User: The target is a DUF306 domain-containing protein from Algibacter, possibly just one domain of it.

Target sequence: MKILSTLLFAMLVITSCGNKPNAEKLSGEFHIISLDQNSELPKNLTITFDAETKKISGFSGCNNFFGSFTVTDGVLQFGQMGSTRKMCAGDANKIETEMLQMLSKVNTFSFENDTLNLKVDDAILLKAKK

Starting antibody Fv, numbered sequentially along each chain: VH: QVQLQESGPGLVAPSQSLSITCTVSGFSLTSYIVNWVRQPPGKGLEWLGMIDAYGITDYNSALKSRLSISKDNSKSQVFLKMNSLHTDDTARYYCAREDDSAMDYWGQGTTLTVSS VL: DIVLTQSPASLSASVGETVTITCRASGNVFDLVAWYQQKQGKSPQLLVYYADNLEDGVPSRFSGSGSGTQYSLKINSLQPEDFGSYYCQHGVTDPFTFGGGTKLEIK

Co-folded model of the target and the binder:
């Protein structure tokens, strides 16, 4: 009975150590290449991470946005966001709304090579690259 | 020429409601954000809220339960309503056009006195 | 809410002096800072937007500066018409807020 409990604990520890997201790579400007599998996006959608201040900024299609982020044990959370308040024609405001709504849901991230995946649990909400 | 002009009741009793109209000219309400700002006598400026080109509103969190902003694009009018007035609501009320997160044109303001 | 702390609250200066008014934000406002002048009995007038851009028609003796949480309005060679109140304002998050104001009196 004691031996079985020890093996289960060791397996959980090994799993926890094997796949930490690299939070130090959350730095610099990333260009959004997809929103929830939509790759037909305006150019210049961006998010920039300042790893020293834990601030973000970017362009969401019509407005610039700003905020903060925290990373604790692989959990990524964005704080309350602000933005400029320009009014734009066409689909720009719709794409802005979609991007900002997806950012608000993010709780983790991963990197695949140089591609940043912003995720809710296992679901990728946004992909971005430098 | 861009112009904004506020009109309101002047004097209102406590617990009543306020309705102020901002009439604009020289620009379209479908292209600009309009903000409401008040200033109590001898005091500073306080942002109340805004309405954007699509009719989306936002409000000062301390006052939001009492405020309502609406507009009529065809009449070039923006409306501020405030319920449950108290004497602390005595102020000069302004509407102002916003461009790029700054208020570039202001009305002359209208004074509201809340007194019994 | 982001709080703007303006200093000084009041200021007396002579014509020809240079004065500086400061605005400290409780959080980063990303240079979305505007400055307004309000002469007594008049509506506010925009002086500076995006921290350092002068509104058209504003005299070049006015300038804005700053970044992050610290911003300033500078008036070089103060003129008699510059007396009044000055307000900073941020535009990054709702609600927009104003600083408490600075009353500038000319000696």
């Amino acid at each position: 009975m004691k031996i079985l409990s020890t093996l289960l604990f060791a397996m959980l520890v090994i799993t926890s150590c094997g796949n930490k997201p690299n939070a130090e790579k959350l730095s610099g400007e990333f260009h959004i290449i997809s929103l929830d599998q939509n790759s037909e996006l305006p150019k210049n959608l961006t998010i920039t991470f300042d790893a020293e201040t834990k601030k973000i900024s970017g362009f969401s299609g019509c407005n610039n946005f700003f905020g903060s982020f925290t990373v604790t044990d692989g959990v990524l959370q964005f704080g309350q966001m602000g933005s400029t308040r320009k009014m734009c024609a066409g689909d720009a405001n719709k794409i802005e709304t979609e991007m900002l709504q997806m950012l608000s849901k993010v709780n983790t991230f991963s990197f695949e090579n140089d591609t940043l995946n912003l995720k809710v649990d296992d679901a990728i909400l946004l992909k971005a690259k430098k | 020429q861009v112009q904004l002009q506020e009109s309101g009741p002047g004097l209102v009793a406590p617990s009543q409601s306020l309705s102020i109209t901002c009439t604009v000219s020289g620009f379209s309400l479908t292209s600009y954000i309009v903000n409401w700002v008040r200033q109590p006598p001898g005091k500073g400026l306080e942002w109340l809220g805004m309405i954007d080109a699509y009719g989306i509103t936002d409000y000062n969190s301390a006052l939001k339960s009492r405020l309502s902003i609406s507009k009529d694009n065809s009449k070039s009018q923006v409306f501020l309503k405030m319920n449950s007035l108290h004497t602390d609501d005595t102020a000069r009320y302004y509407c102002a056009r916003e461009d790029d997160s700054a208020m570039d044109y202001w009305g002359q303001g209208t004074t509201l006195t809340v007194s019994s | 809410d982001i709080v703007l702390t303006q200093s000084p609250a009041s200021l007396s200066a002579s014509v020809g002096e240079t004065v500086t008014i400061t605005c400290r934000a409780s959080g980063n406002v990303f240079d979305l800072v505007a400055w307004y002048q309000q002469k007594q009995g008049k509506s506010p007038q925009l002086l500076v937007y995006y921290a350092d851009n002068l509104e058209d028609g504003v005299p070049s003796r006015f300038s804005g500066s700053g970044s992050g949480t610290q911003y300033s309005l500078k008036i070089n060679s103060l003129q008699p018409e510059d007396f009044g109140s000055y307000y900073c304002q941020h535009g990054v998050t709702d609600p927009f807020t104003f600083g408490g104001g600075t009353k500038l009196e000319i000696k």

Expert: All structures and binding changes here are computed predictions, not laboratory measurements.

User: The first candidate is VL Phe30Leu/Phe96Ile, in CDR-L1 and CDR-L3. Is it predicted to improve on the starting design, our reference?

Expert: The reference has no reliable pose, so neither phenylalanine has known contacts. The prediction is a step backward. Trading both rings for smaller aliphatic side chains leaves the pose uncertain, and the reference stays.

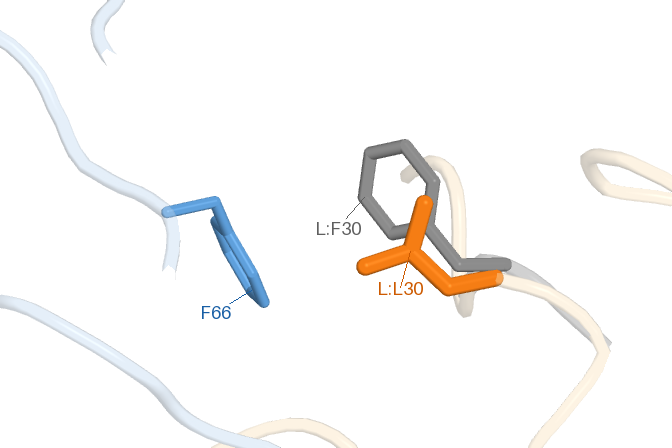
VL Phe30Leu near target Phe66, with the old binder overlaid on the new pose, the old side chain gray, the new one orange and target residues blue. In every panel, a dashed line is a polar contact in that particular model; only those that persist from model to model count as bonds in the text.

User: Is VL Leu32Arg/Thr93Leu, in the same two loops, expected to enhance or reduce affinity?

Expert: Again, the old residues have no dependable contacts. It is expected to reduce affinity. Adding a positive charge to CDR-L1 and a hydrophobic side chain to CDR-L3 yields no trustworthy pose that could explain why.

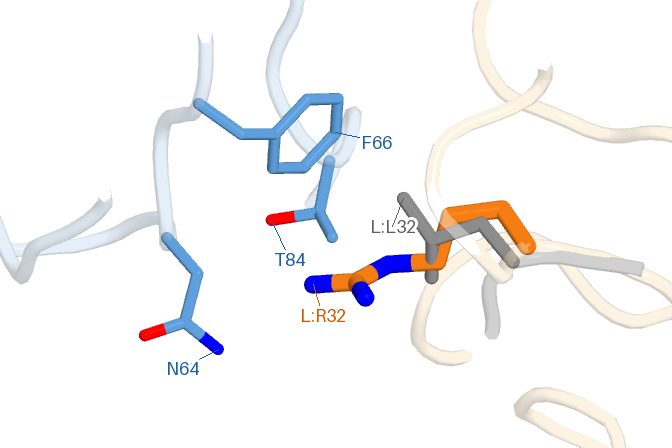
VL Leu32Arg with target Asn64, Phe66 and Thr84.

User: Does VH Asn35Tyr/Asp100Trp with VL Val92Thr make the binder less effective in the model?

Expert: These sites, in CDR-H1, CDR-H3 and CDR-L3, have no established partners. Yes, it is predicted to be less effective. Two polar residues become bulky aromatics and a valine becomes polar, but the binding mode remains unresolved.

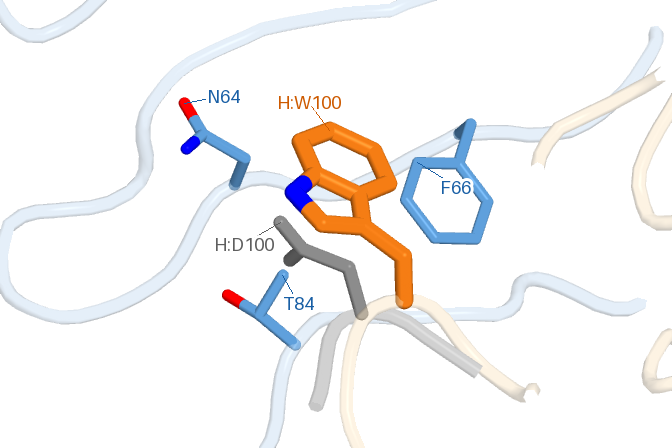
VH Asp100Trp near target Asn64, Phe66 and Thr84, with the old binder overlaid on the new pose.

User: Which way, if any, would VH Met50Lys with VL Thr93Tyr move predicted binding?

Expert: What these CDR-H2 and CDR-L3 residues touch is unknown. Predicted binding moves downward. VH position 50 usually faces VL, where a charge could be awkward, but no reliable pose supports that guess.

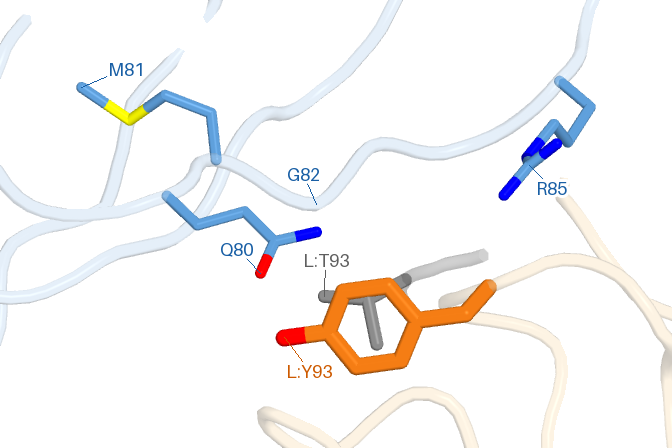
VL Thr93Tyr with target Gln80, Met81, Gly82 and Arg85.

User: Is VL Phe30Met/Gly91His a predicted improvement on the reference?

Expert: Neither old residue can be placed against the target. No, it is a predicted setback. CDR-L1 loses a ring and CDR-L3 a flexible glycine, with no credible interface to show which matters.

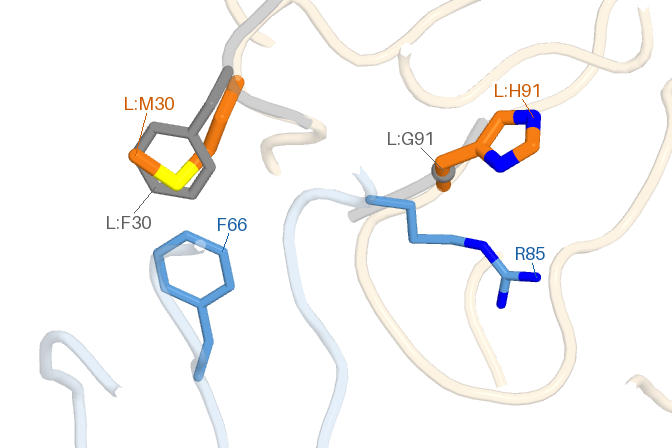
VL Phe30Met/Gly91His near target Phe66 and Arg85, with the old binder overlaid on the new pose.

User: Should we expect VL Phe30Leu/Asp94Glu to raise or lower affinity?

Expert: Asp94, in CDR-L3, has no assignable contacts, just like Phe30. Affinity is expected to fall, and the pose stays unsettled. Every candidate lacking the VL Phe30 ring has lost so far, though each carries another edit.

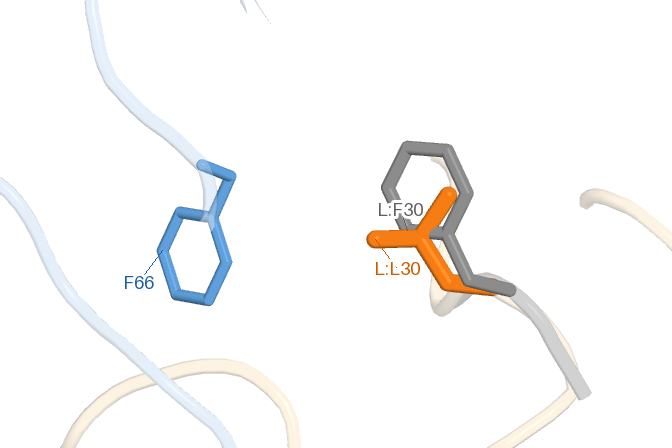
VL Phe30Leu near target Phe66, with the old binder overlaid on the new pose.

User: Does VL Asn28Glu/Gly91Tyr/Val92Gln weaken modelled binding?

Expert: These CDR-L1 and CDR-L3 residues also lack known partners. Yes, modelled binding is weaker. The added charge, ring and amide bring no convincing pose, so the cause is unclear. The starting design remains the reference.

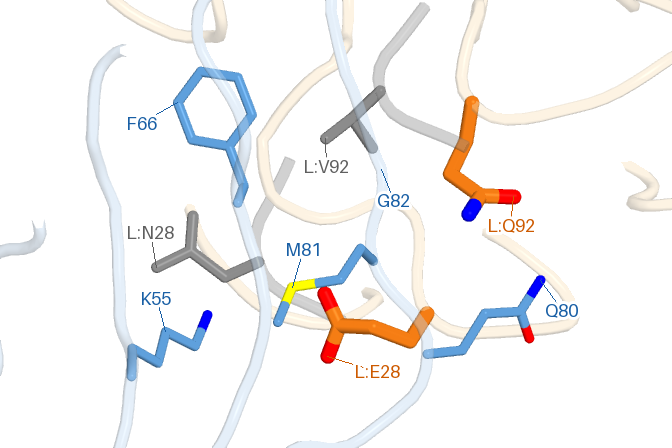
VL Asn28Glu/Val92Gln with target Lys55, Phe66, Gln80, Met81 and Gly82.

User: In what direction would VH Asp99Pro with VL Val92Phe move binding?

Expert: The old residues, in CDR-H3 and CDR-L3, have no defined contacts. Predicted binding moves sharply upward, and both edits enter the reference. A defined pose appears, with VL Phe92 resting against target Phe66, Met81 and Gly82 and forming a backbone-to-backbone hydrogen bond with target Ser83. VH Pro99 only grazes target Arg85 and Lys86.

The ring plausibly covers a nonpolar patch better than valine, threonine or glutamine could, while proline may stiffen CDR-H3. Since they arrive together, neither gets sole credit.

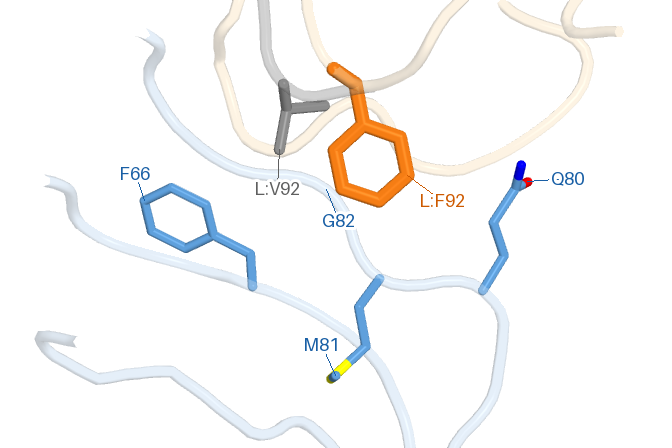
VL Val92Phe with target Phe66, Gln80, Met81 and Gly82.

User: Is VL Phe30Met/Tyr50Lys predicted to beat this reference?

Expert: VL Phe30 lies against target Lys55, Phe66 and Gly67, and VL Tyr50, in CDR-L2, against target Thr84. No, the prediction is a large step backward, and the pose becomes unreliable again. Losing both rings probably removes supporting surface, and lysine may be unwelcome near the target's Arg85 and Lys86.

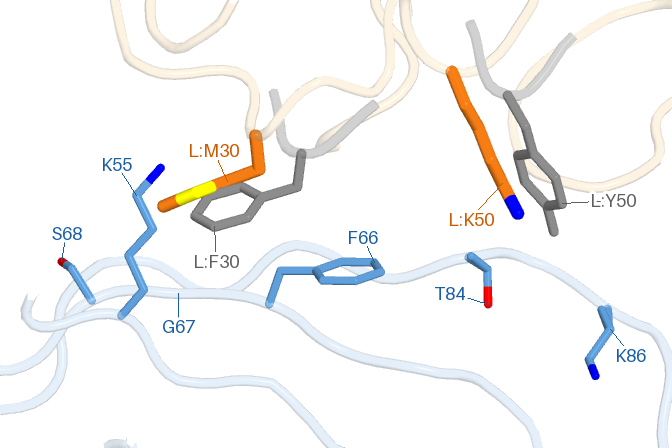
VL Phe30Met/Tyr50Lys with target Lys55, Phe66, Gly67, Thr84 and Lys86.

User: Is VL Phe30Tyr/Gly91Leu expected to be affinity-enhancing or affinity-reducing?

Expert: VL Phe30 has the contacts just described, while VL Gly91 brushes target Ser83. The pair is expected to be enhancing and is carried forward. Tyr30 keeps the ring's packing and adds a hydrogen bond to the backbone of target Gly67. Leu91 settles against target Arg85, as does VH Glu98.

In exchange, VH Asn35 and Met50 lose contact with that arginine, and VL Phe92 loses its bond to target Ser83. The new hydrogen bond and rearranged packing apparently outweigh this, though their shares cannot be separated.

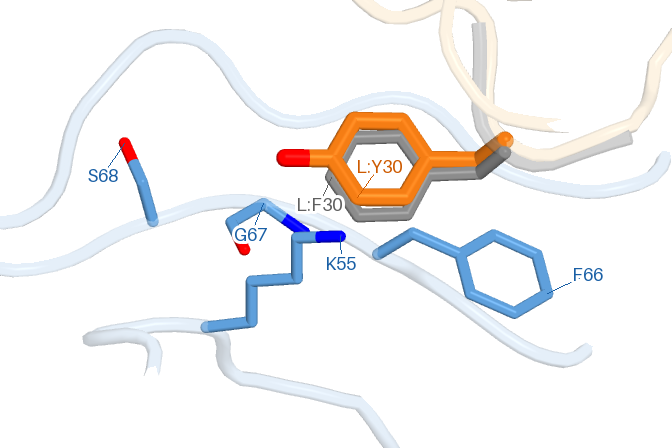
VL Phe30Tyr with target Lys55, Phe66, Gly67 and Ser68.

User: Does VH Asp52Gln/Pro99Val make the binder less effective in the predictions?

Expert: VH Asp52, in CDR-H2, sits against target Met87, and VH Pro99 lightly touches target Arg85 and Lys86. Yes, it is predicted to be far less effective. Neither replacement holds a stable contact. VH Ile33 also leaves target Met87, and VH Tyr54 loses its hydrogen bonds to target Asn93 and the Cys88 backbone. Such widespread loss suggests that one or both old residues help shape the VH loops.

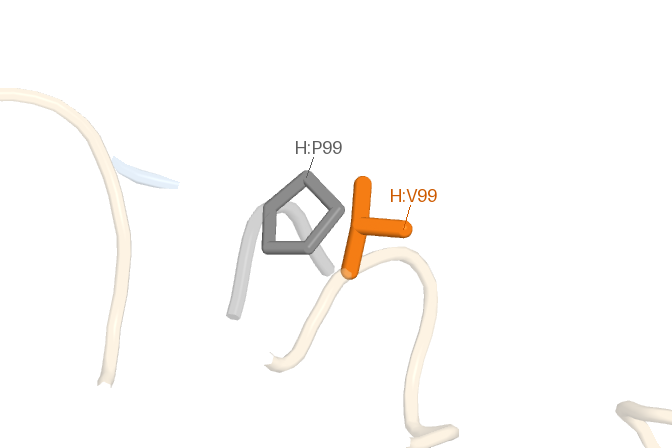
VH Pro99Val, with no target residue close enough to draw.

User: Where would VH Ser31Gly/Asp52Pro take predicted binding?

Expert: VH Ser31, in CDR-H1, skims target Met87, which VH Asp52 contacts more fully. Predicted binding goes down, so the reference holds. Gly31 and Pro52 preserve those contacts, yet VH Tyr54 loses both hydrogen bonds and its packing against target Met87. Both replacements of Asp52 coincide with losing those bonds, suggesting that aspartate helps position Tyr54, although neither is tested alone.

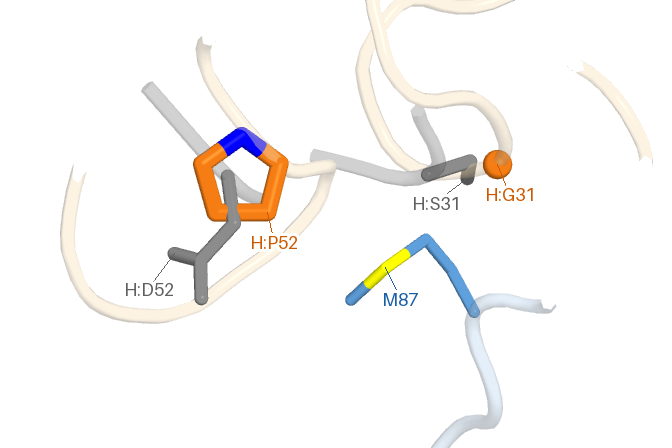
VH Ser31Gly/Asp52Pro with target Met87.

User: Is VH Tyr32Lys with VL Tyr30Met a predicted improvement?

Expert: VH Tyr32, in CDR-H1, has only a glancing contact with target Met87. VL Tyr30 covers target Lys55, Phe66 and Gly67, bonding to the Gly67 backbone. No, it is predicted to be much worse.

VH Lys32 still grazes target Met87. VL Met30 retains target Phe66 and Gly67 but loses Lys55 and the hydrogen bond, and VH Asp100 loses its bond to the target Arg85 backbone. Methionine likely cannot replace tyrosine's flat ring and hydroxyl, though the lysine may share the blame.

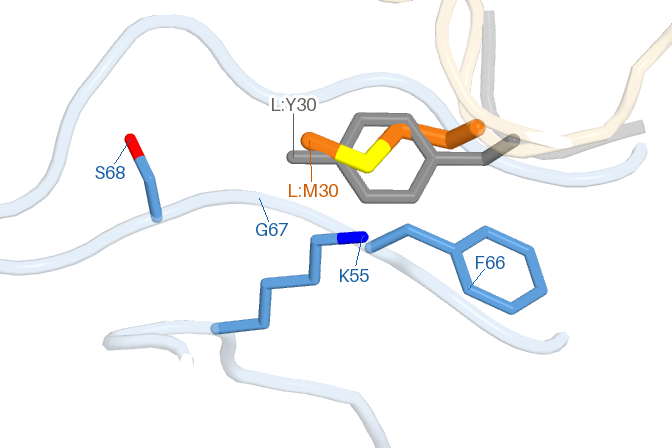
VL Tyr30Met with target Lys55, Phe66, Gly67 and Ser68.

User: Is VH Asp58Ser with VL Asp94Asn/Phe96Leu expected to enhance or reduce affinity?

Expert: VH Asp58, in CDR-H2, has no lasting target contact. VL Asp94 just reaches target Gln80, and VL Phe96 lies against target Arg85. The edits are expected to enhance affinity, and this candidate becomes the reference.

VL Asn94 hydrogen-bonds to target Arg85, VL Leu96 keeps the packing there, and VL Phe92 regains its backbone bond with target Ser83. VH Ser58 remains out of contact. Charge attraction cannot readily explain the gain, since two acids disappear. A better fit around the arginine seems likelier, but no edit is isolated.

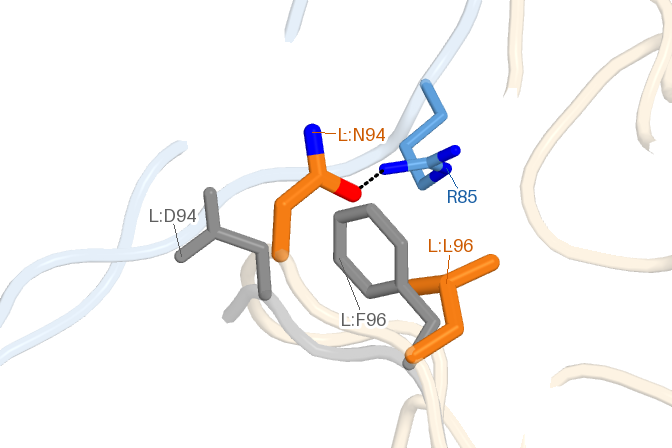
VL Asp94Asn/Phe96Leu with target Arg85.

User: Which design is best overall?

Expert: That last candidate, which has a confidently modelled interface and is predicted to bind far better than the start. It carries VH Asp58Ser/Asp99Pro and VL Phe30Tyr/Gly91Leu/Val92Phe/Asp94Asn/Phe96Leu.

Its sequence: VH: QVQLQESGPGLVAPSQSLSITCTVSGFSLTSYIVNWVRQPPGKGLEWLGMIDAYGITSYNSALKSRLSISKDNSKSQVFLKMNSLHTDDTARYYCAREPDSAMDYWGQGTTLTVSS VL: DIVLTQSPASLSASVGETVTITCRASGNVYDLVAWYQQKQGKSPQLLVYYADNLEDGVPSRFSGSGSGTQYSLKINSLQPEDFGSYYCQHLFTNPLTFGGGTKLEIK

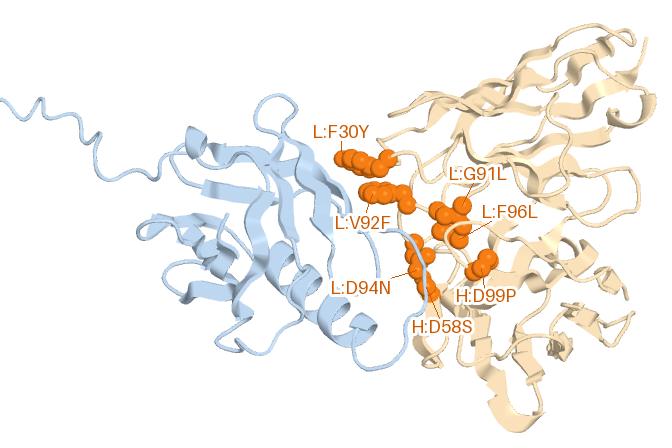
The whole final complex, with the target pale blue, the binder pale orange and side chains that differ from the start as orange spheres.

User: What does this target want from a binder?

Expert: The predictions favor gripping the target loop from Gln80 to Cys88 together with the strand bearing Phe66 and Gly67. On the strand side, they favor aromatic rings: tyrosine at VL 30, which also bonds to the target backbone, and phenylalanine at VL 92. VL Leu32 adds nonpolar cover on target Phe66, and VL Tyr50 rests on target Thr84.

Target Arg85 appears to suit mixed surroundings. VH Glu98 supplies a salt bridge, VL Asn94 a hydrogen bond, and VH Ile33 and VL Leu96 aliphatic packing, while VH Asp100 and Ser101 bond to its backbone. Target Met87 nestles against VH Ile33, Asp52, Ala53 and Tyr54, and that tyrosine also bonds to target Cys88 and the helix residue Asn93.

The predictions argue against removing the ring at VL 30, swapping VH Tyr32 or VL Tyr50 for lysine, or replacing VH Asp52 or Pro99, which may shape their loops. Because every candidate combines edits, these preferences for individual positions remain inferences.